# Substitutions in a minibinder against immunity protein 22

The target is immunity protein 22 of an Actinomycetes polymorphic toxin system, or possibly one domain of it.

Target sequence: MTDRVEVSGGFRQEDFEADGSLRDVCVLEAGLPVWERLVRAVVESSWEHQFEVDGEPRPLEEFSVSEFFASAEDQDVSARLAVRVGEVWFDCFFSDVEEVEFSFDPAEIADGERFGSLERFMVWLAGACDRRVVMTVETTRHDDIPVLLETRKVDG

Starting design, an 82-residue minibinder: MSEEEEELRFMRKEIKKGARKYFQKAERHGKGGGDLREFFLEEIMEDFFDFFRKRFKRLGIDLDDESYLEIIRSVLRRLAAR

Predicted structure:
């Protein structure tokens, strides 16, 4: 690997103050190929994960993202992928084919080690998806919301 | 589809997304007892209502309280049925 990726900015406590809301870690221009890379990367990783379809645990390696997105709205089917990085959990609910979105509880980012887990997850996700990754406050629209953290390539 | 129908569809989708996220947060902290959706409906409904009212108002969607409550209850009832 010749490219390095880092998280731009640093730990700012106000970004993680508990106010009842969550924080989102996103890839905003995804699509099915990006989703497929992500799922494969999770299966191949050493991180703990949980995967469920309609609340029932399922092997992630047998999941078809393309079939899920083709039928989910019509059939009211839900899925959840959770990934644990250090002691921080990131949850994905496969809400939109055009956006990979993981959510986490900002109260879990209690110190520099937990912030390091967030940075590692963001860097890993950027590599897995080959895309810029951003962290935002929990949102319903992404066009108008400030980016709190983002990944970028580092010149070597 | 009318502008009102588009807004309702959007609101239901966002409420469902938020409910799933918050169910998982509660379960991870050991608040689950197998009927987590019923606990959610009984214990945190007021907070959930306030959260979505504020969120949708920022997006320019301004319905009366009874309309918001009906939409939220409809979504949570479907989730609790599972």
């Amino acid at each position: 690997m010749t490219d390095r990726v880092e998280v731009s900015g640093g730990f700012r406590q106000e970004d993680f103050e508990a106010d009842g809301s969550l924080r989102d870690v996103c890839v905003l221009e995804a699509g099915l190929p990006v989703w497929e890379r992500l799922v494969r990367a999770v299966v191949e990783s050493s991180w703990e994960h949980q995967f469920e379809v309609d609340g029932e645990p399922r092997p992630l390696e047998e999941f078809s993202v393309s079939e899920f997105f083709a039928s989910a709205e019509d059939q009211d089917v839900s899925a959840r992928l959770a990934v644990r990085v250090g002691e921080v959990w990131f949850d994905c609910f496969f809400s939109d084919v055009e956006e990979v979105e993981f959510s986490f509880d900002p109260a879990e980012i209690a110190d520099g080690e937990r912030f390091g887990s967030l940075e590692r997850f963001m860097v890993w996700l950027a590599g897995a998806c080959d895309r810029r990754v951003v962290m935002t406050v929990e949102t319903t629209r992404h066009d108008d919301i400030p980016v709190l953290l983002e990944t970028r390539k580092v010149d070597g | 589809m009318s502008e009102e129908e588009e807004e309702l569809r959007f609101m239901r989708k966002e409420i469902k997304k938020g409910a799933r996220k918050y169910f998982q947060k509660a379960e991870r902290h050991g608040k689950g007892g197998g009927d987590l959706r019923e606990f959610f409906l009984e214990e945190i409904m007021e907070d959930f209502f306030d959260f979505f009212r504020k969120r949708f108002k920022r997006l320019g969607i301004d319905l009366d309280d009874e309309s918001y409550l009906e939409i939220i209850r409809s979504v949570l009832r479907r989730l609790a049925a599972r």

The binder's first helix lies across the target's strands and neighboring loops, pairing lysines and arginines with acidic residues. Its second helix reaches the target loop around Arg141. All structures and binding effects here come from computation, with none measured.

Every substitution is in the binder. Each mutant is built from and compared with the parent sequence, meaning the best design so far.

## 1. What does Arg28 to Phe do?

Arg28 rests on target Trp89 and forms a salt bridge with Asp91, close to the like charge of Arg80. The substitution is predicted to weaken binding, and the mutant has no reliable pose. Losing the salt bridge may cost more than relieving the repulsion gains.

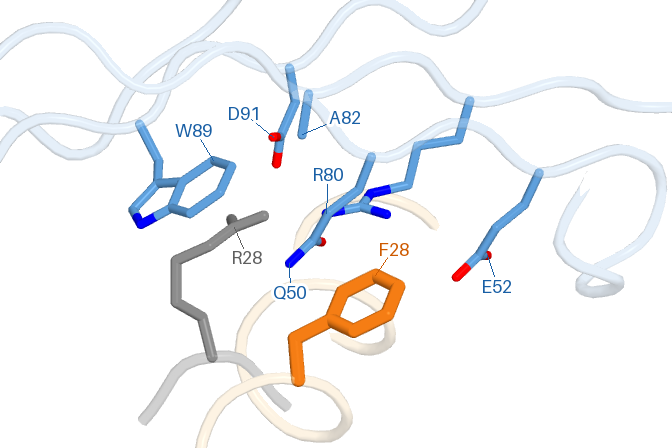
Arg28 to Phe near target Arg80, Trp89 and Asp91, with the old side chain gray, the new one orange and target residues blue. In every panel, a dashed line is a polar contact in that particular model; only those that persist from model to model count as bonds in the text.

## 2. How does Lys13 to Tyr fare?

Lys13 only grazes target Ser95. Predicted binding weakens with tyrosine, and the binder's placement becomes uncertain. So faint an original contact does not explain the loss.

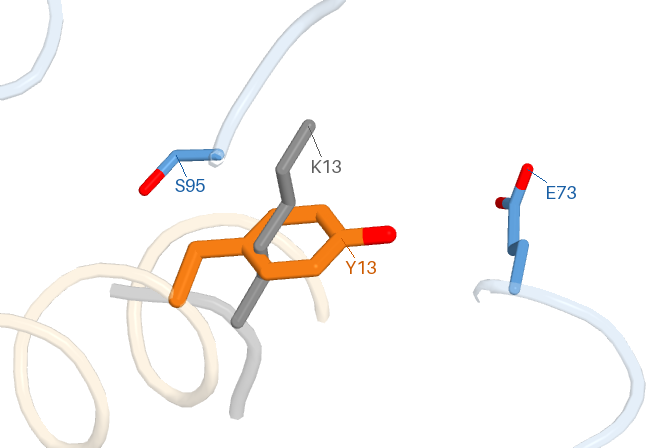
Lys13 to Tyr near target Glu73 and Ser95.

## 3. What follows from Arg9 to Pro, Glu14 to Phe and Arg82 to Trp?

Arg9 and Arg82 form salt bridges with target Glu73 and Asp54, respectively, while Glu14 lies against Thr140. Together the substitutions are predicted to weaken binding, leaving no dependable pose. Proline may disturb the first helix, but the lost charges could also be responsible.

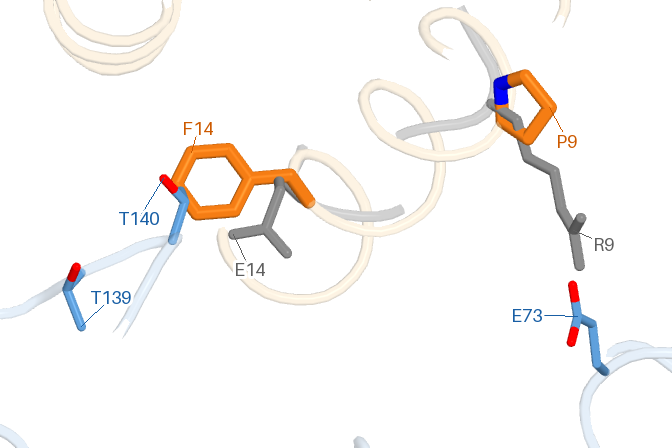
Arg9 to Pro and Glu14 to Phe, overlaid on the parent's pose near target Glu73, Thr139 and Thr140.

## 4. What about Glu14 to Leu?

Glu14 touches target Thr140. Leucine is expected to weaken binding, and no clear arrangement emerges. A polar side chain may be better suited beside this threonine-bearing loop.

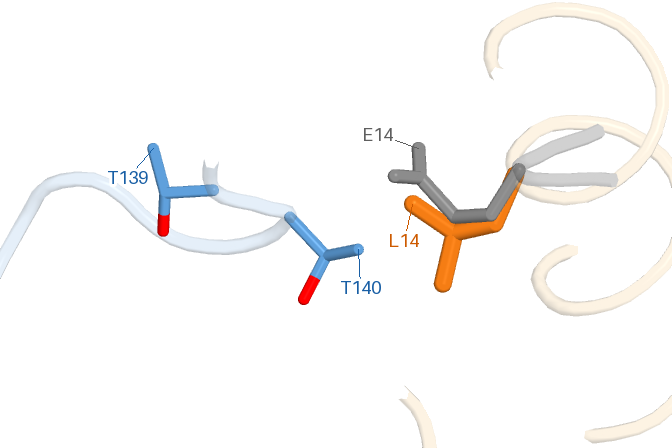
Glu14 to Leu, overlaid on the parent's pose near target Thr139 and Thr140.

## 5. How do Arg28 to Tyr, Leu59 to His and Arg82 to Lys combine?

Arg28 contacts target Trp89 and Asp91, Leu59 leans on Arg141, and Arg82 pairs with Asp54. The set is predicted to weaken binding, with the pose unresolved. This echoes the earlier aromatic at position 28, though the other substitutions may contribute.

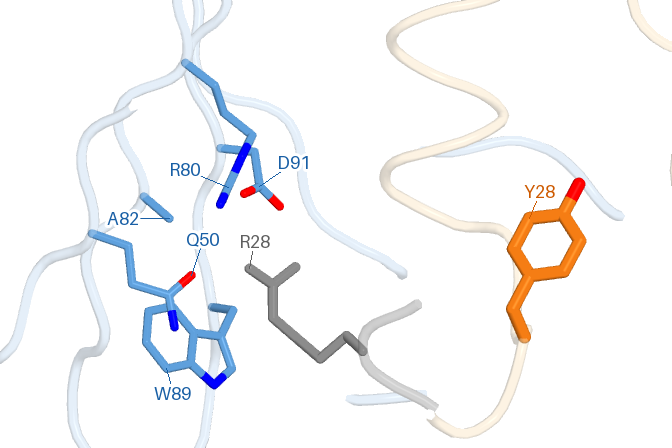
Arg28 to Tyr, overlaid on the parent's pose near target Arg80, Trp89 and Asp91.

## 6. What happens with Lys25 to Arg?

Lys25 lies against target Asp105 in a salt bridge. Arginine weakens binding in the prediction, and the complex cannot be placed with confidence. Since the charge is kept, the shape or reach of lysine probably matters.

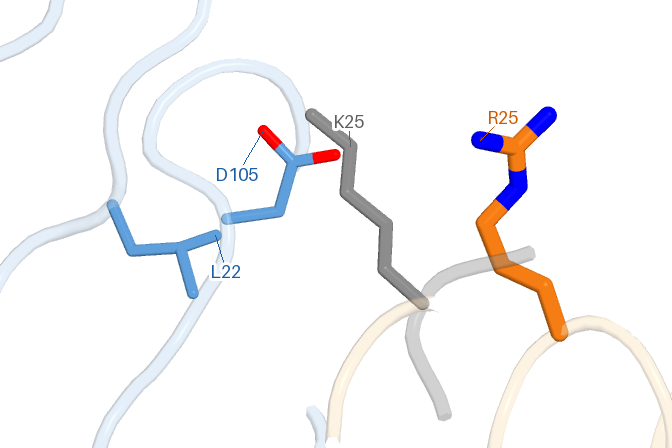
Lys25 to Arg, overlaid on the parent's pose near target Leu22 and Asp105.

## 7. What comes of Lys21 to His, Arg28 to Lys and Phe51 to Leu?

Lys21 nestles against target Leu22 and Phe93, hydrogen-bonds to Ser103, and forms salt bridges with Asp24 and Glu101. Arg28 contacts target Trp89 and Asp91, while Phe51 brushes Ser21 and Glu138.

This mutant is predicted to bind more weakly and lacks a trustworthy pose. Histidine, shorter and mostly neutral, may replace Lys21 poorly, but its effect is not isolated.

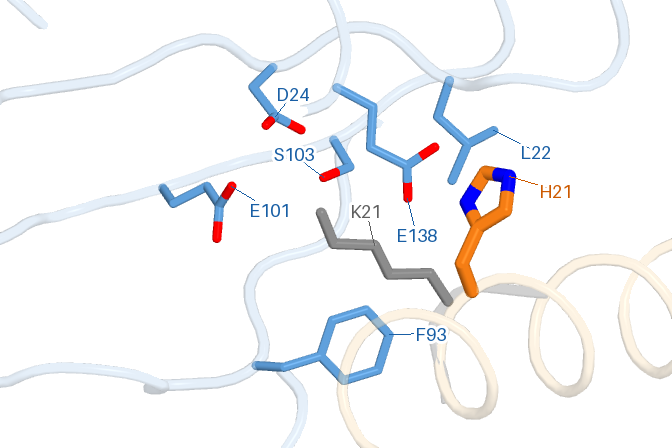
Lys21 to His, overlaid on the parent's pose near target Asp24, Phe93, Glu101 and Ser103.

## 8. How does the binder take Lys25 to Arg, Leu59 to Lys and Arg82 to Trp?

The original residues meet target Asp105, Arg141 and Asp54, respectively. Binding is again predicted to weaken, with no settled placement. Arg25 was already unfavorable alone, and Lys59 might add repulsion from target Arg141.

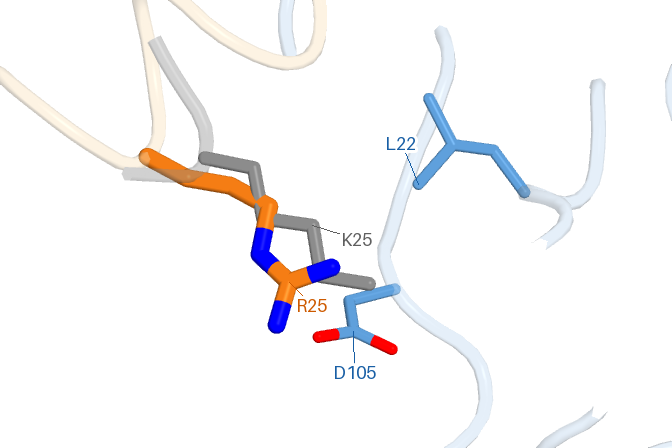
Lys25 to Arg, overlaid on the parent's pose near target Leu22 and Asp105.

## 9. What do Phe10 to His, Lys21 to Leu and Leu59 to Ser do?

Phe10 skims target Thr140 and Arg141, Lys21 pairs with Asp24 and Glu101, and Leu59 rests on Arg141. The combination is expected to weaken binding, and its pose is in doubt. Leucine cannot supply the salt bridges of Lys21, which is one plausible cause among several.

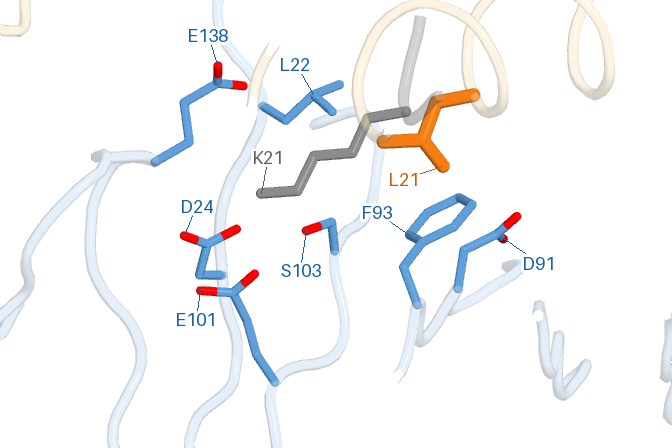
Lys21 to Leu near target Leu22, Asp24, Phe93 and Glu101.

## 10. How does Phe51 to Leu fare alone?

Phe51, in the second helix, makes only glancing contact with target Ser21 and Glu138. Leucine is predicted to strengthen binding, and this mutant becomes the parent sequence.

Leu51 has no lasting target contact, but binder Tyr22 gains a hydrogen bond to the backbone of target Leu22. The smaller side chain may let its neighbors settle more closely. Its success here suggests that the other substitutions caused the loss in mutant 7.

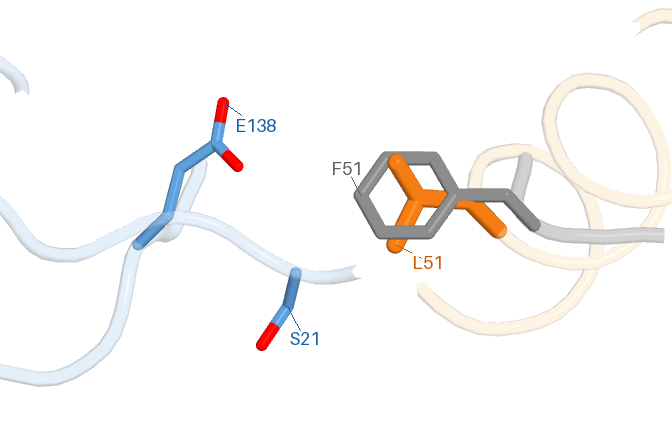
Phe51 to Leu near target Ser21 and Glu138.

## 11. What does Tyr22 to Arg change?

Tyr22 lies against target Ser21 and Leu22, and hydrogen-bonds to Glu138 and the backbones of Gly20 and Leu22. Predicted binding strengthens with arginine, which is carried forward.

Arg22 keeps the bond to target Gly20 and the packing on Leu22, and now forms a salt bridge with Glu138, the likely source of the gain. Elsewhere, binder Lys13 gains a bond to the backbone of target Ser95, while some contacts lapse, including binder Arg82's salt bridge with target Asp54.

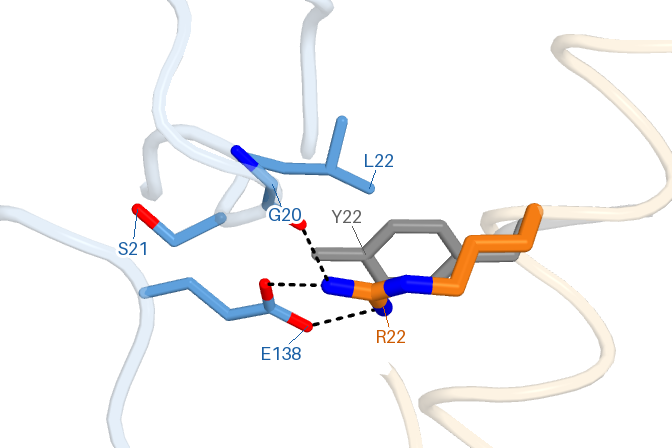
Tyr22 to Arg near target Gly20, Ser21, Leu22 and Glu138.

## 12. What is the effect of Lys25 to Ile?

Lys25 still pairs with target Asp105. Isoleucine is predicted to weaken binding. It packs against target Leu22 and Asp105 but cannot form the salt bridge. Taken with the arginine result, this suggests the site needs both lysine's charge and its slender shape.

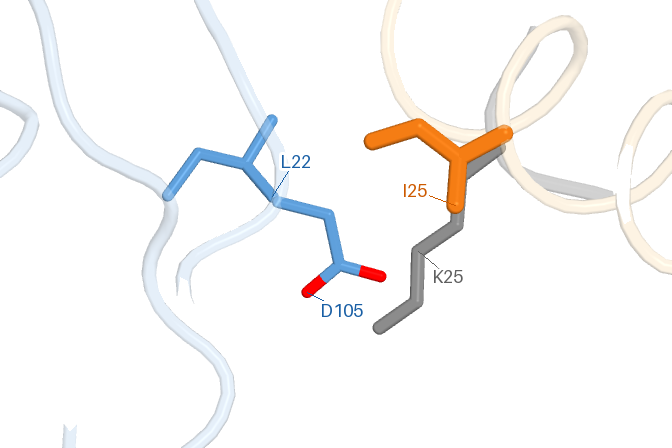
Lys25 to Ile near target Leu22 and Asp105.

## 13. What happens with Arg20 to Ala?

Arg20 lies on target Phe93 and hydrogen-bonds to the backbone of Ala79. The prediction is for weaker binding. Alanine still touches Phe93 but loses the backbone bond, and binder Arg22 and Leu59 lose contacts too, although Arg82 gains some. The long arginine may help hold the helix in position.

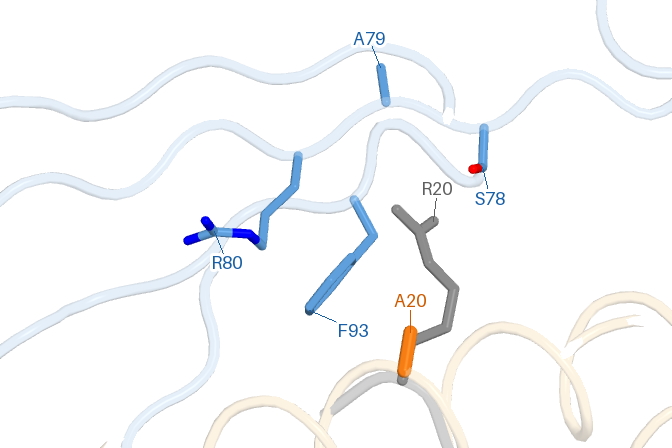
Arg20 to Ala near target Ser78, Ala79, Arg80 and Phe93.

## 14. How do Glu14 to Val, Lys17 to Arg and Arg20 to Tyr act together?

Glu14 touches target Thr140, Lys17 packs and pairs with Glu101, and Arg20 contacts Ala79 and Phe93. These substitutions are predicted to weaken binding sharply.

Val14 keeps its contact, and Arg17 keeps the salt bridge without the packing. Tyr20 lies on target Ser78 and Phe93 but makes no bond to Ala79, and binder Arg9 loses target Glu73. These losses may add up, but no single substitution can be blamed.

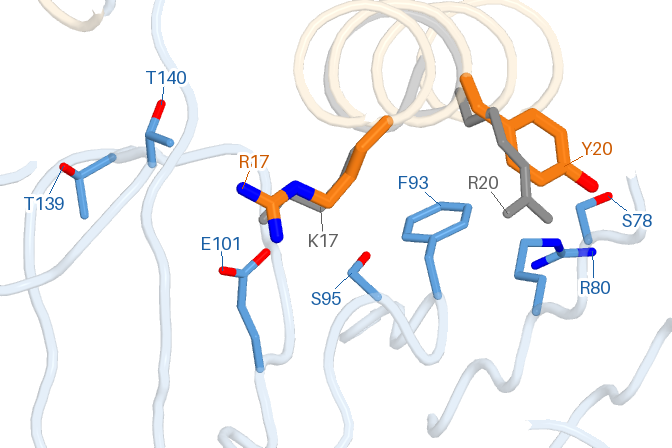
Lys17 to Arg and Arg20 to Tyr near target Ser78, Phe93 and Glu101.

## 15. What follows from His29 to Lys, Phe48 to Leu and Arg55 to Glu?

His29 grazes target Asp105, and Phe48 has no persistent target contact. Arg55 lies along target Glu138, Thr139 and Thr140, bonding to both the side chain and backbone of Glu138. The set is predicted to strengthen binding, and all its substitutions enter the parent sequence.

Lys29 and Leu48 remain marginal to the interface, while Glu55 hydrogen-bonds to target Thr139 and Thr140, including the latter's backbone. Binder Asp47, Leu51 and Arg58 gain contacts with target Gly20, Glu138 and the Arg141 backbone, respectively. The second helix seems better seated, perhaps because a carboxylate readily accepts the loop's hydrogen bonds, though Glu55 is never tested alone.

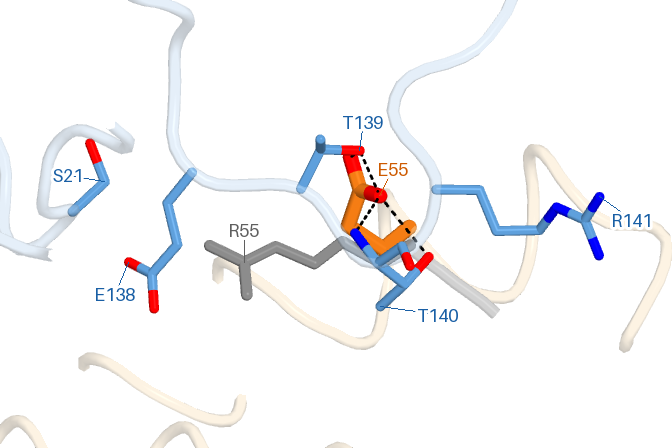
Arg55 to Glu near target Glu138, Thr139, Thr140 and Arg141.

## 16. What do Lys17 to Leu, Gly18 to Met and Arg20 to Ala do?

Lys17 pairs with target Glu101, Gly18 just reaches Glu138, and Arg20 contacts Ala79 and Phe93. A large weakening of binding is predicted.

Leu17 packs on target Phe93 and Ser95, Met18 on Glu138 and Thr140, and Ala20 on Phe93. The bonds to target Glu101 from position 17 and to Ala79 disappear, as does binder Lys21's salt bridge with target Glu138. Nonpolar packing apparently cannot replace these polar links.

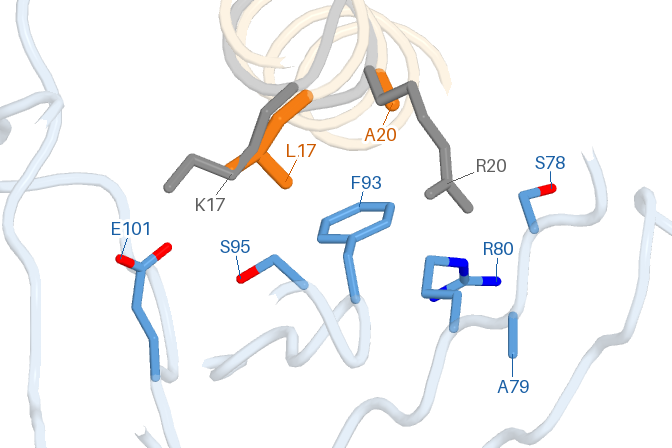
Lys17 to Leu and Arg20 to Ala near target Ala79, Phe93, Ser95 and Glu101.

## 17. How does Phe52 to Leu fare?

Phe52 rests against target Thr140. Leucine is expected to weaken binding. It scarcely reaches the threonine, and binder Asp47 loses contact with target Gly20, so the larger ring probably helps seat the second helix.

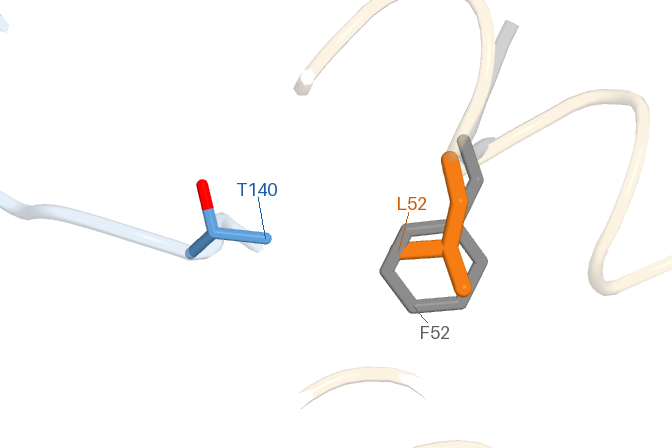
Phe52 to Leu near target Thr140.

## What does this target want from a binder?

The best design is mutant 15, which carries Tyr22 to Arg, His29 to Lys, Phe48 to Leu, Phe51 to Leu and Arg55 to Glu. Its interface is confidently modelled, and it is predicted to bind far more strongly than the starting design.

Final sequence: MSEEEEELRFMRKEIKKGARKRFQKAERKGKGGGDLREFFLEEIMEDLFDLFRKEFKRLGIDLDDESYLEIIRSVLRRLAAR

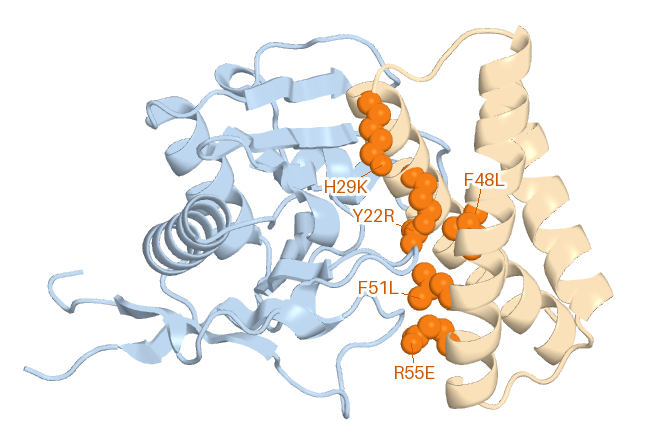
The final complex, with the target pale blue, the binder pale orange and side chains that differ from the start as orange spheres.

On the first helix, the predictions favor long, positive side chains facing the target's acids. Lys21 reaches target Asp24, Glu101 and Glu138, Arg22 reaches Glu138, Lys25 reaches Asp105, and Arg28 reaches Asp91. Lys17 pairs with target Glu101, while Arg20 links Phe93 with the Ala79 backbone. The evidence is most direct at positions 20, 22, 25 and 28, which were changed singly.

Beside the target loop from Glu138 to Arg141, the predictions favor a polar Glu14, a compact Leu51 and an aromatic Phe52. Glu55 is favored as part of a combination, with Arg58 and Leu59 completing this patch.

They disfavor trading the first helix's charged contacts for hydrophobic ones, shortening Arg20 or Phe52, placing tyrosine at position 13, and treating arginine as interchangeable with Lys25.